The site considered here, on a bacterial four-helix bundle protein, posed a problem of mixed chemistry. Its helices exposed aromatic and aliphatic side chains among acidic and basic ones, so a binder had to cover a greasy surface while accommodating the charges around it. No experiments were used; all structures and binding effects were computational predictions.

The target sequence was: MGYVLKRRSWAEETRHSLYQARYEEGTSFLDEVSEQIGRRFFLLKRLWWAIEDQNAKRIAQCEAAYFVAVEDWNALYWRNRNKIRLLAGEDQASDFLDYKDNNSGDKPNSLHYKFVIAHRKVMAAKSDMRLSDDAKRQVTELNMKCLVFLERLTSTFIERAMALRLLEIPTGPGGTEQAGAMDAKSIRH

The starting 64-residue minibinder was: MLFFFLFLILSVFDDERLERRFFVKLDDILEEFGGDEPKLMRGVYDLFREFRAEVRDRDDDDDD

A model of the two together, with the target as the first chain:
């Protein structure tokens, strides 16, 4: 009796430790990708304001910082897509980067290609001030996409993590007993 | 975490004049503290608190 109880307790603690390690790895990635998205967006918005102000010195400084963020993004976006797929599923990974959007012109849906469009519009506005309102519109749409994307990614990760935790908690005789109690109530009605 | 925090701040503003003033003051903080991450984070946090108080004051005036 005691050996059997200890063995089940050890197995439950092992599964809990593995779940907790996976959960912490997932939250660490969410923090990392949130910072990367925030960095690329913030530096793009900062550059757009420098262009709107027509301040050549600020434009040059903002461009230098922004292009570093673009380079870092381009080095990581495929890895980020794969981690999103593993943590939150293919639908969320496609919302991050959908290869079909490469041919969407000015109307991509995925986050990556919305960053690409906003980038092109901001660079076009640098060369032609008449395009500044179009660039502003694309940056505003990108801001909303970033917010919605991160909210959905976080919610999807939590939902999947909670589902995995419930599958690791036994619902055997206790679950049947609860169902039996509910069945008794259902029979009365 | 600095840039995610900045992104969240930008997502709260719906007044372009307020956002433009925020960026102007933020540029001063970035120029002064750009090489010192702890001081930069403190400066950004203090700036956000200043602007949150200003948004609250504007809302009170607009209630009239």

Each candidate was compared with the template, the best design up to that point. Replacements always refer to the binder, and the residues they contacted belong to the target.

The first candidate, Phe3Tyr, altered a first-helix residue that lay against Glu35, Arg39, Phe42 and Leu43 and hydrogen-bonded to Glu35 through its backbone. The predicted effect on binding was favorable, and it became the template. Tyrosine kept the same contacts, which left the gain unexplained, although a hydroxylated ring may suit a partly charged surface.

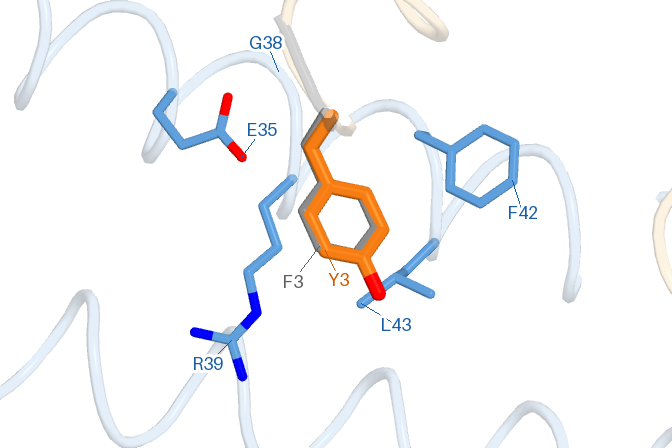
Phe3Tyr beside target Glu35, Arg39, Phe42 and Leu43, with the old side chain gray, the new one orange and target residues blue. Only one of the repeated predictions is pictured each time, with dashes for its possible hydrogen bonds; only those that persist from model to model count as bonds in the text.

Asp46Glu lengthened a third-helix side chain that had no steady partner on the target. It produced essentially unaltered binding in the model and was not retained. Glutamate preserved the charge and likewise made no lasting contact.

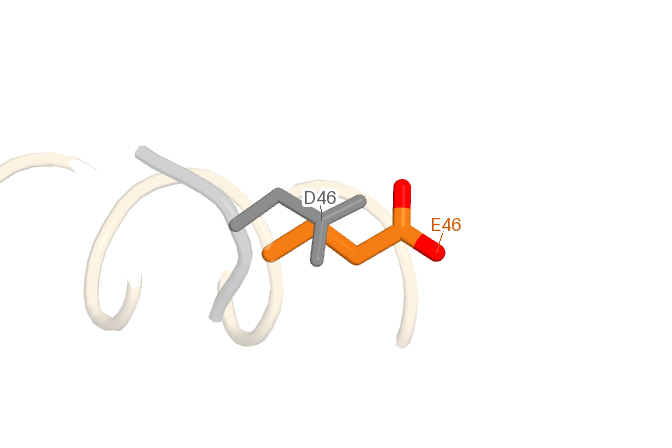
Asp46Glu, with no target residue near enough to draw.

Tyr3Trp/Glu16Arg/Arg20Ile/Phe23Leu combined a larger ring at position 3 with changes in the second helix. There Glu16 and Arg20 had formed salt bridges with Lys136 and Asp53, respectively, and touched Trp49, while Phe23 lay on Phe42, Lys45, Arg46 and Trp49. For predicted binding, the set was highly detrimental. No reliable pose emerged; disrupted charge pairing and altered ring packing were both plausible causes.

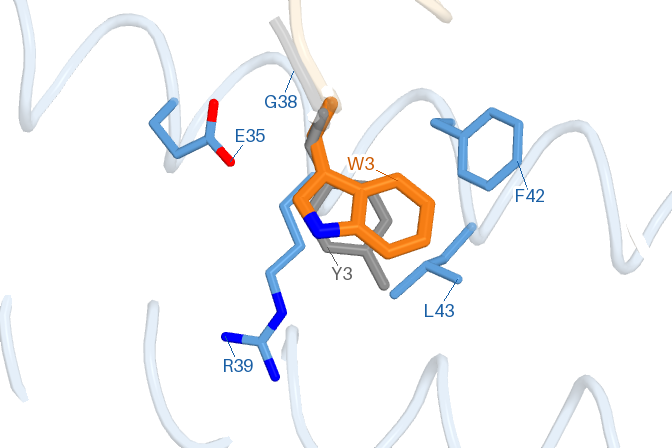
Tyr3Trp, overlaid on the earlier pose, near target Glu35, Arg39, Phe42 and Leu43.

Leu6Ile moved the branch point of a first-helix side chain resting on Phe42. This sequence was predicted to bind about as tightly, and the template stood. Isoleucine still reached Phe42, and the surrounding packing shifted, suggesting that either isomer could serve.

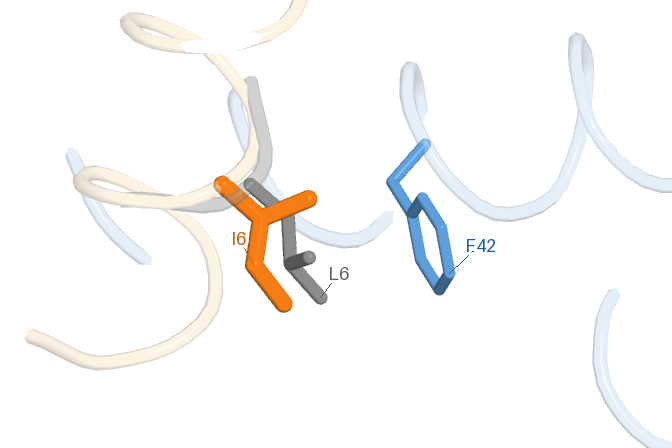
Leu6Ile beside target Phe42.

In Leu10Met/Asp14Lys/Val55Ile/Asp64Gln, only the first-helix Leu10 had steadily touched the target, at Phe41, Phe42 and Lys45. The computed effect was favorable, and all four replacements were carried forward. Methionine kept those partners, and the other new residues stayed out of contact. The binder's Arg20 gained a salt bridge to Glu52, although its Glu16 approached the same acid and its Tyr3 and Phe23 lost some packing. Methionine's flexibility or the reduced negative charge may have helped, but neither was tested alone.

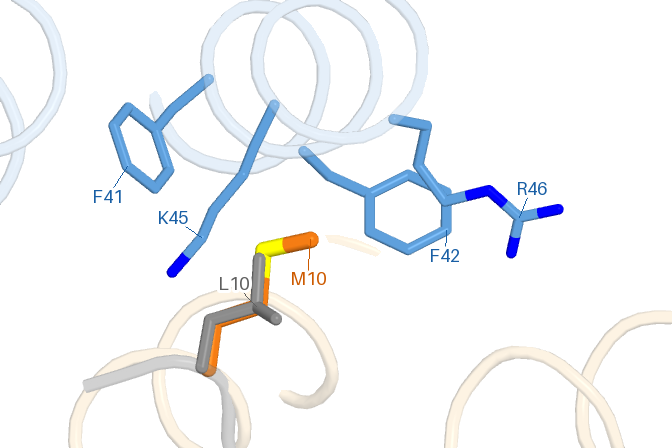
Leu10Met among target Phe41, Phe42, Lys45 and Arg46.

Leu40Thr placed a smaller, polar residue at a third-helix position with no steady target contact. It produced tighter predicted binding and entered the template. Threonine also stayed off the interface, but the binder's Met10 now reached Trp49 and its Glu16 hydrogen-bonded to that residue. The benefit was presumably indirect, perhaps through the seating of the helices.

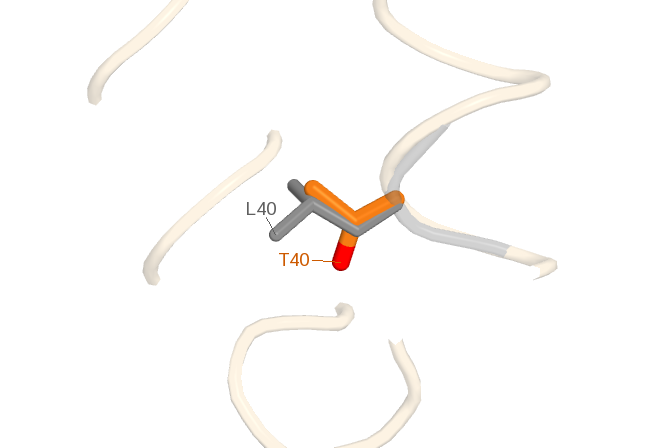
Leu40Thr, with no target residue within drawing range.

Phe5Leu removed a first-helix ring that did not steadily engage the target. For modelled binding it was neutral, and the template was kept. Leucine found no partner either, so the ring appeared dispensable.

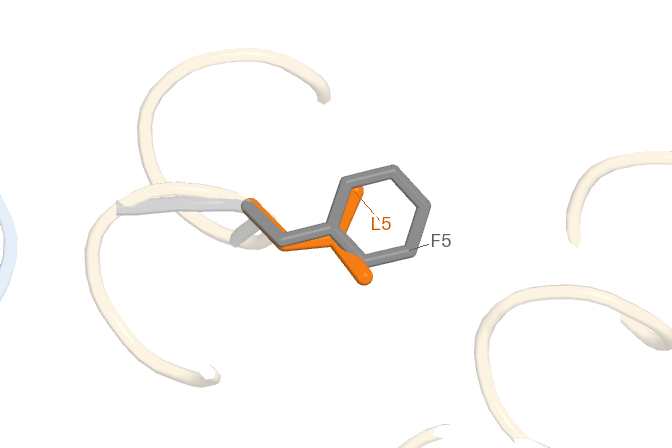
Phe5Leu, with no target residue close enough to show.

Leu8Asn introduced an amide where the first helix only grazed Leu147. The sequence was predicted to bind more loosely and was set aside. Asparagine made no steady contact, and despite new packing elsewhere, the binder's Met10 lost Arg46 and Trp49 and its Glu16 lost the hydrogen bond to Trp49. Asparagine's poor helix propensity may have unsettled this segment.

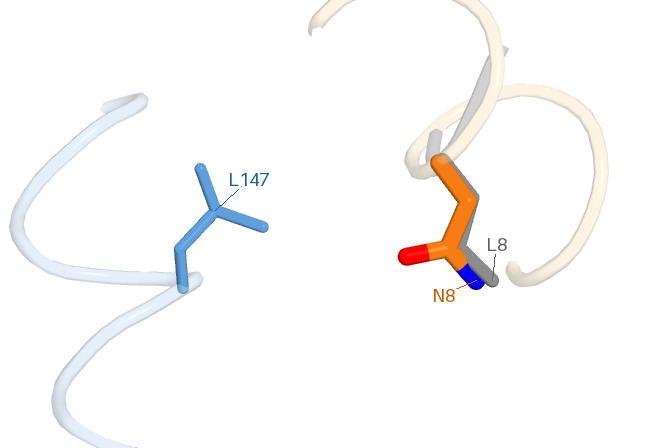
Leu8Asn near target Leu147.

Leu2Arg/Tyr3Phe/Ser11Glu changed two residues whose backbones bonded to Glu35, with Tyr3 also covering Arg39 and Phe42, and a serine that hydrogen-bonded to Asn143 and touched Leu147. The predicted effect was strongly unfavorable, and the complex could not be placed with confidence. Because Phe3 had supported a pose in the starting design, suspicion fell on the new charges, particularly a carboxylate beside the nonpolar Leu147.

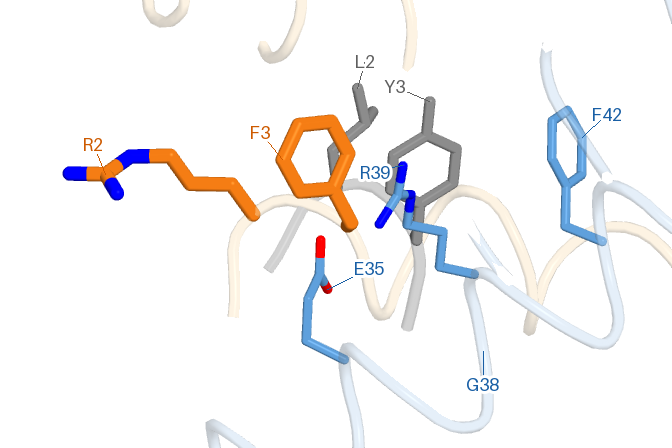
Tyr3Phe and Leu2Arg, overlaid on the earlier pose, near target Glu35, Arg39 and Phe42.

In Met1Phe/Glu19Met/Phe23Val, the terminal methionine had touched Asp31, Glu19 had paired with Lys45 and leaned on Trp49, and Phe23 had covered Phe42 and Trp49. The combination produced much weaker computed binding. Phe1 gained a backbone hydrogen bond to Glu35, but Met19 kept only Trp49, and Val23 touched Arg46 and Trp49 without reaching Phe42. The lost salt bridge and lost ring were both likely contributors.

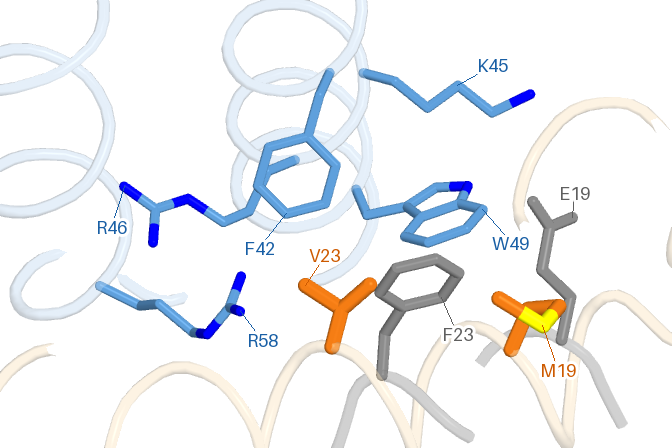
Phe23Val and Glu19Met near target Phe42, Lys45, Arg46 and Trp49.

Glu19Arg reversed the charge of that same partner of Lys45, with no accompanying change. For predicted binding, it was severely detrimental. Arginine still lay on Trp49 and formed salt bridges with Glu52 and Asp53, yet these apparently could not replace the pairing with Lys45, perhaps because the binder's Arg20 already served both acids.

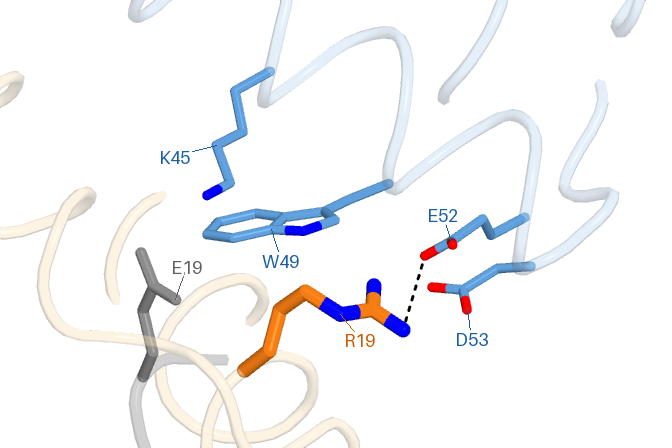
Glu19Arg among target Lys45, Trp49, Glu52 and Asp53.

Tyr3Leu exchanged the ring lying across Glu35, Arg39 and Phe42 for an aliphatic group. This sequence was predicted to bind far more loosely, and it yielded no dependable pose. Hydrophobicity alone therefore seemed insufficient; the flat face offered by phenylalanine or tyrosine probably mattered.

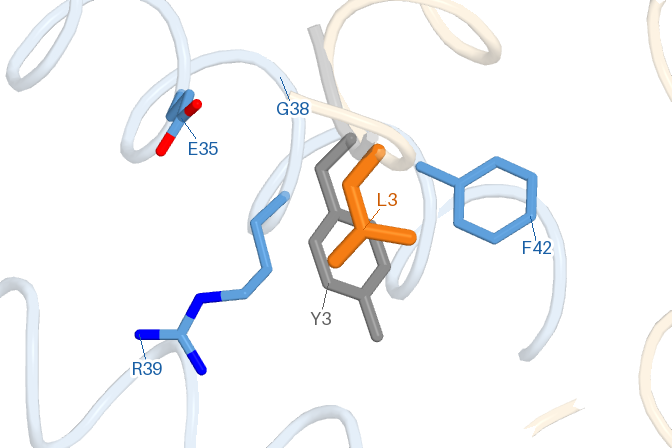
Tyr3Leu, overlaid on the earlier pose, near target Glu35, Arg39 and Phe42.

Asp27Trp replaced a second-helix carboxylate that had been salt-bridged to Arg46 and Arg58. The modelled effect was unfavorable, and the aspartate was retained. Tryptophan lay against both arginines and Cys62, while the binder's Met10 lost Phe41, Lys45 and Arg46. Added packing here and elsewhere apparently did not repay those losses and the missing charge pairing.

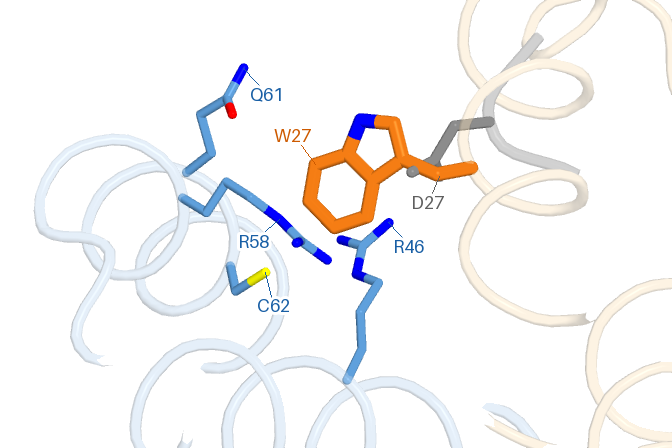
Asp27Trp beside target Arg46, Arg58 and Cys62.

Met1Gly/Phe5Leu/Leu26Val shrank the residue touching Asp31, the unengaged Phe5 and a second-helix leucine resting on Phe42. It produced tighter predicted binding and became the template. Gly1 made a backbone hydrogen bond to Glu35, while Leu5 and Val26 had no steady partners. Since Phe5Leu alone had been neutral, position 1 or 26 was the likelier source. The new bond may have helped, although Phe1 had also formed it in a much poorer candidate.

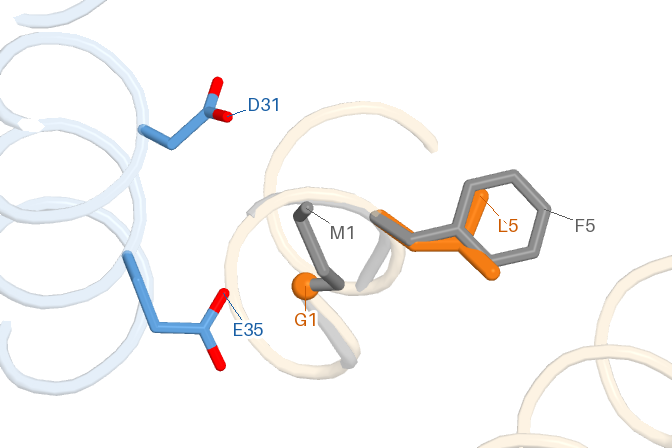
Met1Gly and Phe5Leu, with target Asp31 and Glu35.

Asp60Glu extended a third-helix acid that lacked any steady target contact. For computed binding it was neutral, and it was not adopted. The glutamate remained equally uninvolved.

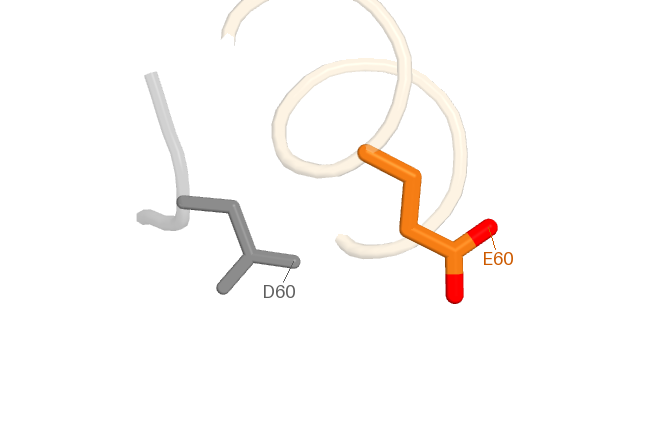
Asp60Glu, with the old binder overlaid on the new pose and no target residue near enough to draw.

Met10Gln/Glu16Val/Phe23Trp altered the methionine spanning Phe41, Phe42, Lys45, Arg46 and Trp49, the glutamate paired with Lys136, and the ring on Phe42 and Trp49. The sequence was predicted to bind much more loosely. Gln10 hydrogen-bonded to Lys45 and Asn143 but kept its packing only with Phe41, Val16 lost steady contact, and Trp23 preserved the ring's partners. Reduced nonpolar cover and the missing salt bridge were plausible causes, though they could not be separated.

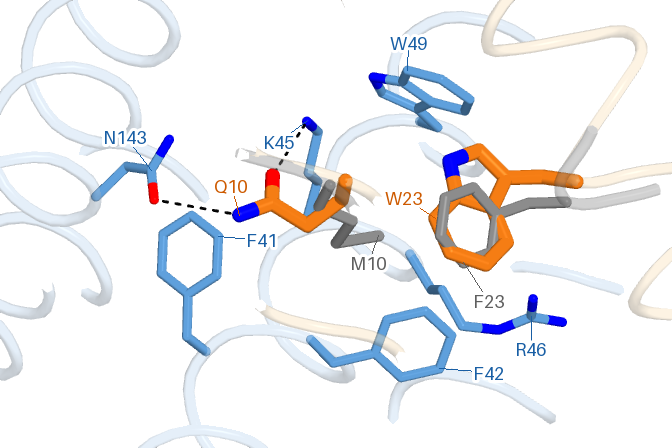
Met10Gln and Phe23Trp near target Phe41, Phe42, Lys45, Trp49 and Asn143.

The best design overall was thus the template carrying Met1Gly/Phe3Tyr/Phe5Leu/Leu10Met/Asp14Lys/Leu26Val/Leu40Thr/Val55Ile/Asp64Gln. It had a confidently modelled interface and was predicted to bind far better than the starting design.

Its sequence was: GLYFLLFLIMSVFKDERLERRFFVKVDDILEEFGGDEPKTMRGVYDLFREFRAEIRDRDDDDDQ

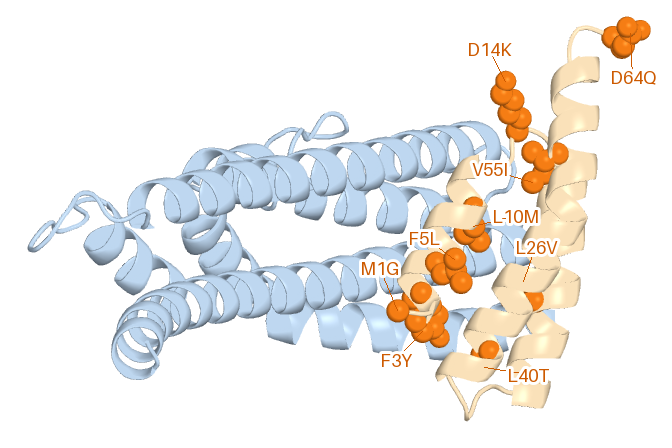
The final complex, with the target pale blue, the binder pale orange and side chains differing from the start as orange spheres.

Taken together, the predictions favored a binder whose first residues offered backbone hydrogen bonds to the target's Glu35 and whose first helix covered the nonpolar patch. Position 3 called for an aromatic ring, with tyrosine preferred to phenylalanine; position 6 accepted leucine or isoleucine; and methionine or leucine served at position 10. The binder's Phe4 on Leu150, Phe7 on Phe41, Cys146 and Leu147, and Ser11 at Asn143 completed that face, although none was varied alone.

On the second helix, the predictions favored acids at position 19, facing Lys45, and position 27, facing Arg46. Glu16 by Lys136, Arg20 by Glu52 and Asp53, and Phe23 on Phe42 and Trp49 also seemed worth keeping, on evidence from combined replacements only. The changes to avoid were leucine at position 3, asparagine at position 8, charge reversal at position 19 and the exchange of Asp27's salt bridges for aromatic bulk.